The surface covered by this nanobody lies on a YdcF family protein from Acetobacteraceae, where a strand edge and the neighbouring helices and loops present a mixture of hydrophobic side chains, polar groups and exposed backbone. The sequence shown may be one domain of the protein.

Target: MAVIAVKDIRTTPELSDVAVIFGTAVTAEGEPRWALRERLKTGLSLWKNKKATVLMVSGAIEKKNHNQDEAQIMAHWLEKEGVPAQAIMIDSHGNNTWCTAQNTARFFPHRRLIVVTQWFHVARARWALSQFDFQHISAAYPRHFKIIEIWYLFREAIAWPAYMLLK

Starting nanobody: QVQLQESGGGLVQAGGSLRLSCAASGTDFIVNLMGWYRQAPGKEREFVATITFSGRTKYADSVKGRFTISRDNAKNTVYLQMNSLKPEDTAVYYCAVWLILDPDYPYWGQGTQVTVSS

Backbone model:
């Protein structure tokens, strides 16, 4: 757990073709919650600084998000911040990290990627993408942290064995 | 290069309908955004409607409720169903497409004339 987290914390974004922004919680009103908004701000900065040409937003439609399409909400947020629609690829079938990786490989085979998610999730996200023959995967994560994220690090360590078996 | 084949224009009476089609070929890349723009004589080209690969649509206010954009991703084809046509809709209609990895570089069709007589 700590070894995986430390390795991925030191990863910095590299010039890439696509930044893949992983979805997370939204409100009943269809707004990104804090964690998702921080991911979106990170991805927006990458696009504005020309670190990525395209932003892929990946999420799902599930009961836990009030039957809202997370990816469409992410796209709407980015458009309001000035990202043109043609620079956004929307994946509404990113039900989990593996699904997002699979869909990324379908849309952007062999491209240079930046993974955009919270620091505690980066290792699993990069690992999933590496299983689809991506050779250039860097990461960017929000620099604003909450104490609850220490608990999420433990959760990631528990999830790794199960995740690898489901592969 | 991307090839755009537009069809469906013509002359129609006010209140009538037309369906425009535009098929994109000649690329292995995903076509992300597809859409329609129009240019009336003496005016600047204006936005009509767009649709993303995922089906997210946008419309100009002047056509909302009358025009419907749709696409068939298997055929790389975008459609514009134009109902309740008005003389003000008379223009050359241009198909526009954006490849997924070239968001700054749209490809344009040659245009198709739509004429709405009173």

All structures and outcomes here are computed predictions, assessed at the binding interface, and none is measured. Numbering runs sequentially along each chain and follows no antibody scheme. Every edit is in the binder, and each mutant is compared with the working design, the best so far, which at first is the starting nanobody.

What does F53L, in CDR2, do to the interface?

Result: Predicted binding is reduced. Binder F53 rests against the target's M89, on a strand, and F107, on a helix. Leucine keeps M89 but loses F107, suggesting that the smaller side chain spans this hydrophobic patch less well. Elsewhere, binder L33 gains target A85, while binder R56 lets go of target H76. The edit is dropped.

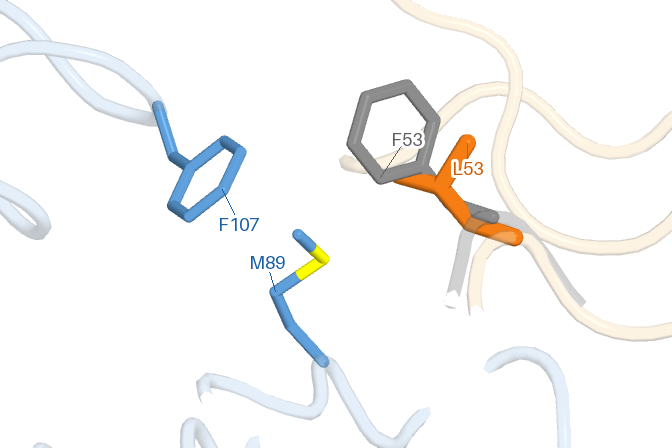
F53L is shown with the old side chain in gray, the new one in orange, and target residues M89 and F107 in blue. Throughout, dashed lines are the polar contacts of just the one model drawn; some don't hold up in repeat predictions, and the text doesn't count them.

How does F53R fare at the same position?

Result: Computed binding goes down. Arginine also touches target M89 and misses F107. It has length, but its flexible chain and charged tip are probably a poor substitute for a flat ring on a nonpolar surface. F53 stays.

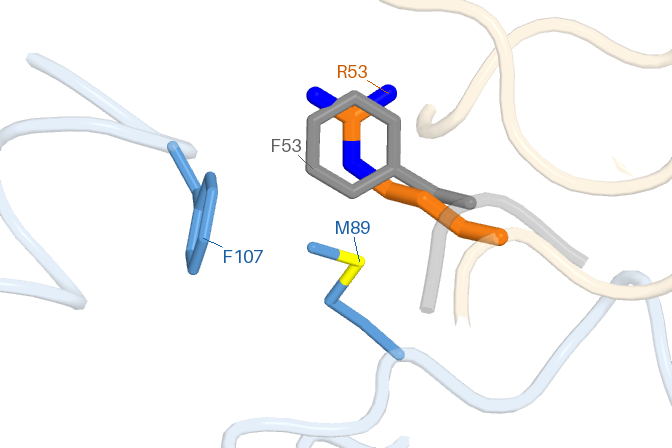
F53R is shown beside target M89 and F107.

What happens with W98A, in CDR3?

Result: The edit is predicted to impair binding. Binder W98 lies against target Q86, whereas alanine makes no lasting contact. Binder N32 also loses its hydrogen bond to the backbone of target I88, and binder P103 leaves target V54, although new contacts appear with target A85, M89 and I90. These scattered shifts suggest that tryptophan helps position the binding loops, and it is retained.

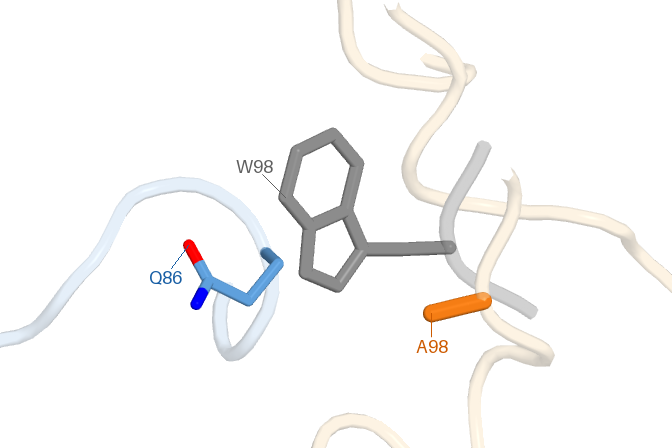
W98A is shown beside target Q86.

What follows from N32I+K58R, in CDR1 and CDR2?

Result: The modelled interface deteriorates. Binder N32 hydrogen-bonds to the backbone of target Q86 and I88. Isoleucine touches Q86 and M89, but its side chain cannot form those bonds, and binder P103 slips off target V54 and A87. Neither lysine nor arginine at binder position 58 holds a steady contact. The lost hydrogen bonds are the likelier cause, though the edits are not separated. Both are discarded.

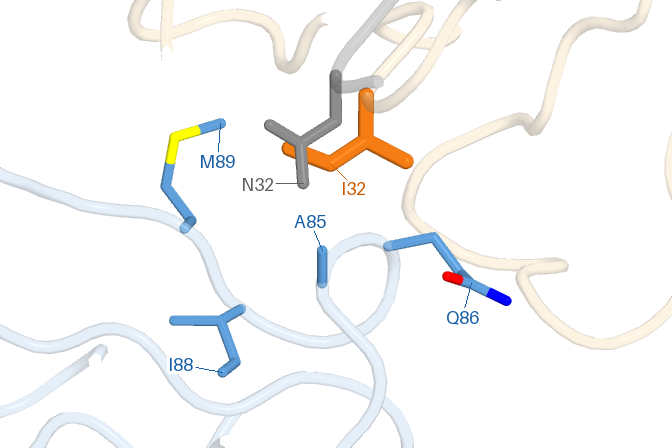
N32I is shown with target A85, Q86, I88 and M89.

How does the design respond to W98Q?

Result: Predicted binding is much weaker. With glutamine replacing the ring that lies on target Q86, the binder has no reliably modelled position. Together with the alanine mutant, this suggests a need for a large aromatic side chain, though the contacts do not explain why glutamine does worse than alanine. W98 remains.

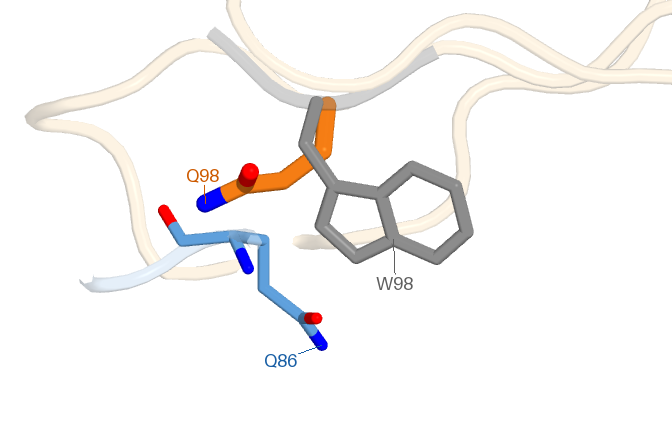
W98Q is shown next to target Q86.

What is the effect of F29I+P103G, in CDR1 and CDR3?

Result: Computed binding goes down sharply, and the placement of the binder becomes uncertain. Binder F29 only grazes target R111. Binder P103, by contrast, nestles among target T53, V54, Q86 and A87, and its backbone hydrogen-bonds to Q86. Glycine removes the ring and loosens the loop, a plausible cause, although F29I may contribute. Neither edit is kept.

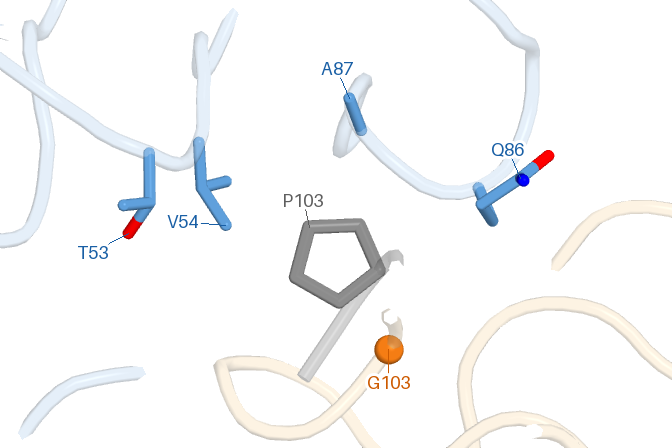
P103G is shown among target T53, V54, Q86 and A87.

What does K58Y, in CDR2, bring?

Result: Predicted binding is essentially unchanged. Where binder K58 has no stable partner, tyrosine hydrogen-bonds to target E79 and lies against E79 and A85. Binder I100 also gains target F107, but binder R56 loses its hydrogen bond to target Q72. The gains and the loss may offset each other, and the working design keeps K58.

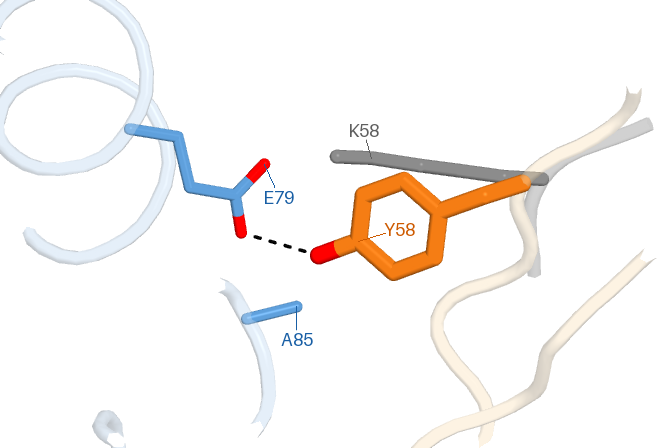
K58Y is shown with target E79 and A85.

How does F29Y+F53T compare with the working design?

Result: Predicted binding is weaker. Tyrosine at binder position 29 brushes target R111 much as phenylalanine does. Threonine at 53, short and polar, loses both target M89 and F107, while binder L33 picks up target A85. The single edits at 53 make F53T the likelier cause, without clearing F29Y. The pair is set aside.

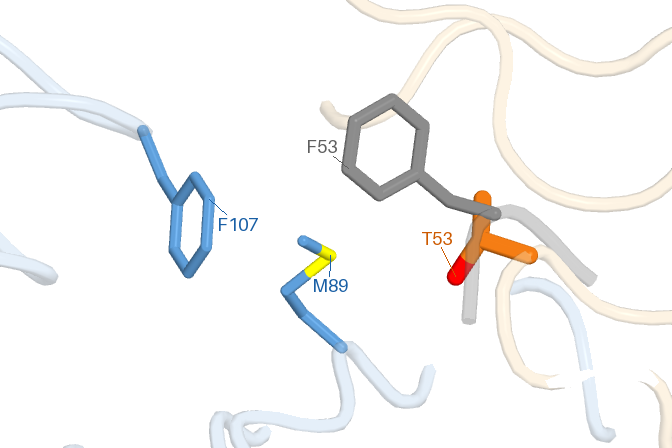
F53T is shown beside target M89 and F107.

What comes of L33M+L101E, in CDR1 and CDR3?

Result: The modelled interface deteriorates severely, with no dependable arrangement of the two proteins. In the working design, binder L33 touches target Q86, and binder L101 lies against target F108 and R111. Glutamate might seem a match for R111, but it also brings a charge beside the F108 ring and near the acidic target D17. Methionine could separately disturb the fit at Q86. The cause is unresolved, and both edits are dropped.

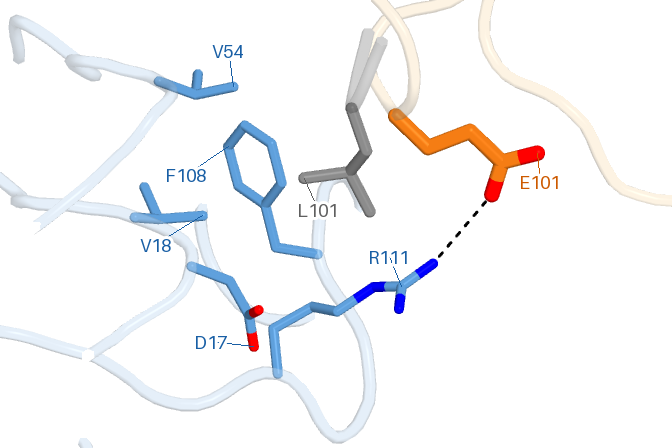
L101E is shown with target D17, V18, V54, F108 and R111.

What happens with R56I+I100L, in CDR2 and CDR3?

Result: Computed binding goes up. Binder R56 hydrogen-bonds to target Q72 and H76 and forms a salt bridge with E79; isoleucine gives these up and simply rests on Q72. At binder position 100, leucine keeps target M89 and F108 and adds F107. Binder L33 also gains target A85, while binder S54 leaves target I90.

Leucine's different branching may suit the hydrophobic patch, and arginine's polar contacts may be worth little where water competes for them. Neither edit can take sole credit, and both enter the working design.

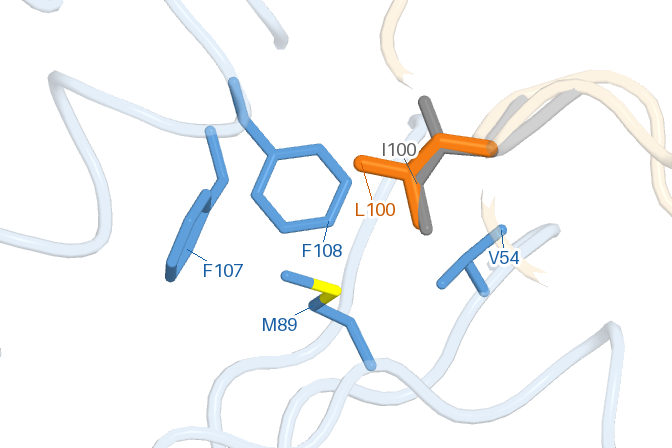
I100L is shown with target V54, M89, F107 and F108.

What does N32Y, in CDR1, do?

Result: Predicted binding is greatly reduced, and no trustworthy placement emerges. The small amide of binder N32 fits against the backbone of target Q86 and I88. Tyrosine can form hydrogen bonds too, but its bulky ring probably cannot present the hydroxyl in the same place. N32 is kept.

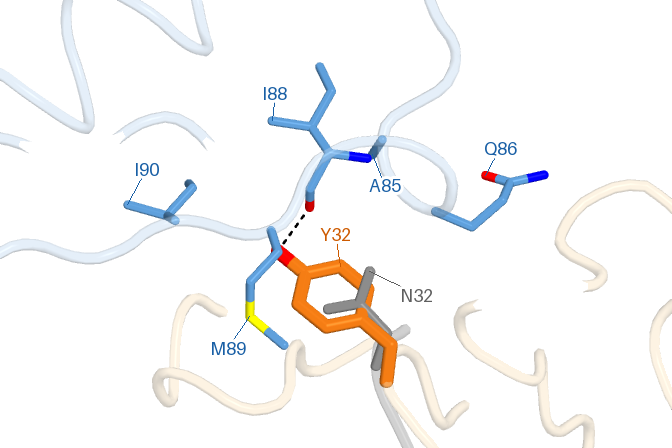
N32Y is shown with target A85, Q86, I88, M89 and I90.

How does I56F+L101M, in CDR2 and CDR3, turn out?

Result: The modelled interface improves. Phenylalanine at binder position 56 extends the contact from target Q72 to D69 and I90. Methionine at 101 keeps target F108 and R111 and also reaches D17, V18 and V54. A broad ring and a long, flexible, uncharged chain each appear to cover more surface, though their separate shares are unknown. Both are carried forward, so the working design now has F56, L100 and M101.

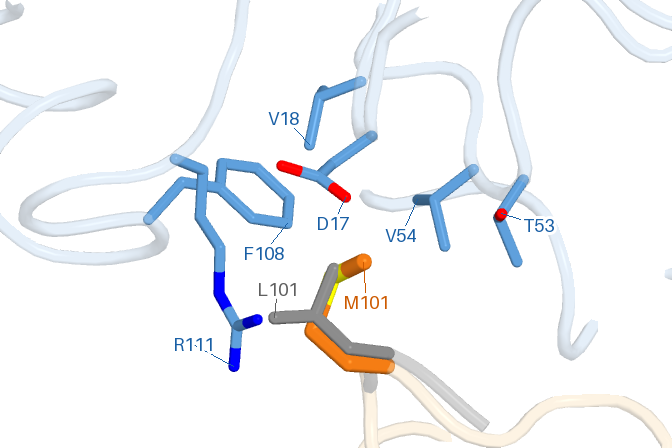
L101M is shown with target D17, V18, T53, V54, F108 and R111.

What is the outcome of F56H+L100F?

Result: The pair is predicted to impair binding greatly, leaving the binder's position in doubt. Histidine is smaller and more polar than binder F56, which covers target D69, Q72 and I90. Phenylalanine is bulkier than binder L100, which sits against target M89 and F108. Poorer coverage, crowding or both could be responsible, and neither edit is adopted.

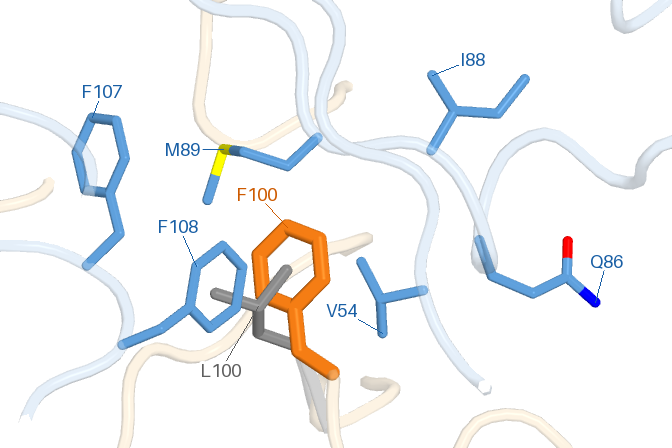
L100F is shown with target V54, Q86, I88, M89, F107 and F108.

What happens when F56R restores the starting residue?

Result: Computed binding goes down. Arginine recovers its hydrogen bond to target H76 and its salt bridge with E79, and binder S54 gains a hydrogen bond to target Q72. However, the ring's contacts with target D69, Q72 and I90 disappear. This single edit shows that the predictions prefer phenylalanine to arginine here, perhaps because covering that surface is worth more than the polar pairings. F56 stays.

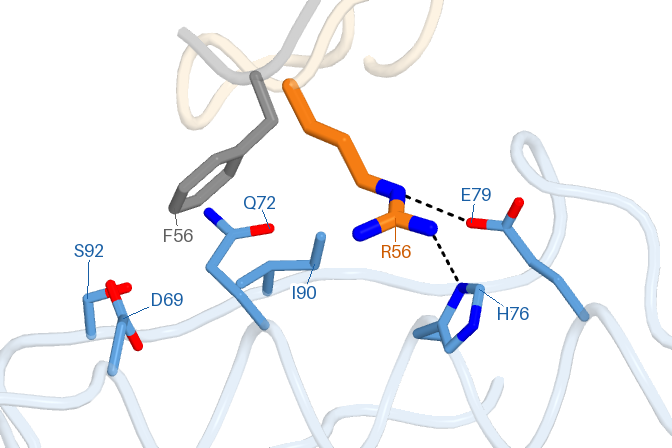
F56R is shown with target D69, Q72, H76, E79, I90 and S92.

What does L33Q+T52I, in CDR1 and CDR2, change?

Result: Predicted binding is far weaker, and the complex cannot be modelled with confidence. In the working design, binder L33 rests on target A85 and Q86, and binder T52 touches target I90. Glutamine makes the first site polar, while isoleucine enlarges the second and removes a hydroxyl. Either could upset the fit, and both are rejected.

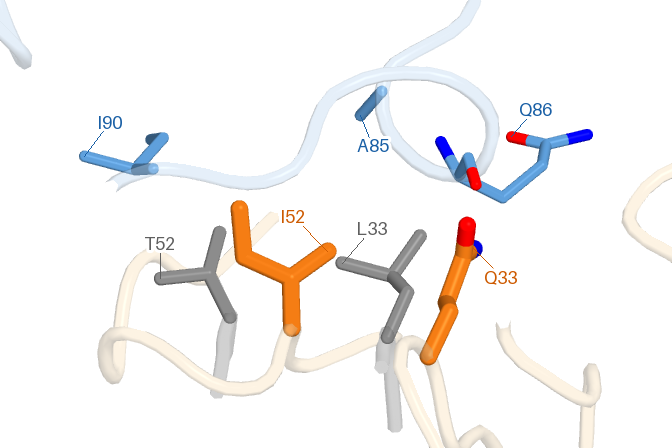
L33Q+T52I is shown with target A85, Q86 and I90.

How does L33A fare on its own?

Result: The modelled interface deteriorates markedly. Alanine still touches target Q86 but no longer reaches A85. That change seems small for such a drop, so leucine may also support the surrounding binder loops. L33 remains in the working design.

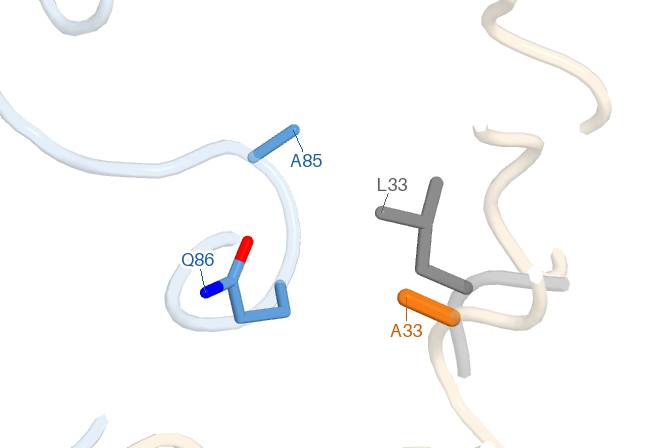
L33A is shown beside target A85 and Q86.

What does F29Q, in CDR1, do?

Result: Predicted binding is improved. Binder F29 makes only glancing contact with target R111, and glutamine has no steady target partner, so the contacts do not explain the gain. A polar side chain may simply suit this peripheral position. The edit is kept.

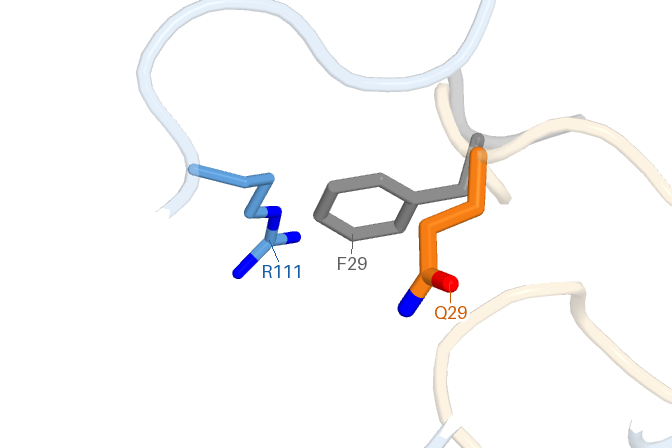
F29Q is shown near target R111.

This last mutant is the best design overall. It differs from the start by F29Q+R56F+I100L+L101M, its predicted binding is much stronger, and its interface is modelled with confidence.

Final nanobody: QVQLQESGGGLVQAGGSLRLSCAASGTDQIVNLMGWYRQAPGKEREFVATITFSGFTKYADSVKGRFTISRDNAKNTVYLQMNSLKPEDTAVYYCAVWLLMDPDYPYWGQGTQVTVSS

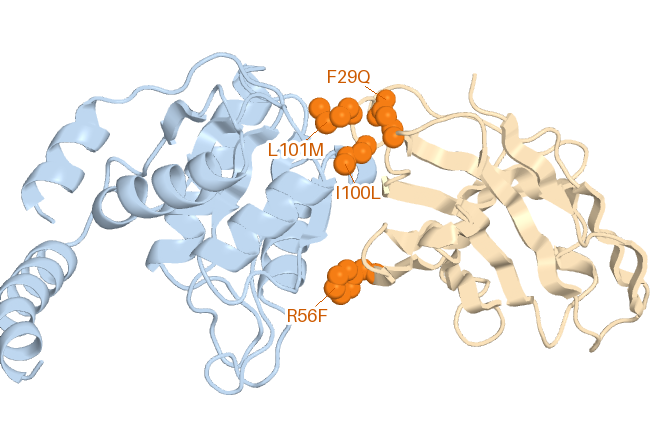
The whole final complex shows the target in pale blue, the binder in pale orange, and the side chains that differ from the start as orange spheres.

Against this target, the predictions favor well-fitted nonpolar side chains around a few backbone hydrogen bonds. The target's M89, F107 and F108 patch is served by binder L100, with I30 on F107 and F53 on M89. Phenylalanine outperforms leucine and arginine at 53, although its own contact with F107 is absent from the final model. Binder M101 extends the coverage toward target V18 and V54, but its benefit, like that of L100, is seen only alongside another edit. At binder position 56, an aromatic ring over target D69, Q72 and I90 is preferred to arginine.

Around target Q86, the predictions favor keeping the binder's small amide at N32, the nonpolar bulk of L33 and W98, and probably the rigid P103. Binder S54 adds a hydrogen bond to the backbone of target I90. At the margins, glutamine suits binder position 29, and position 58 accepts tyrosine or lysine, the latter forming a salt bridge with target E79 in the final model.

The predictions argue against shrinking L33 or W98, replacing the F53 ring, and putting a bulky or nonpolar residue at 32. Glutamate at 101, phenylalanine at 100, histidine at 56 and glycine at 103 also call for caution, though each appears only in a paired edit. An added hydrogen bond or salt bridge does not by itself make predicted binding stronger.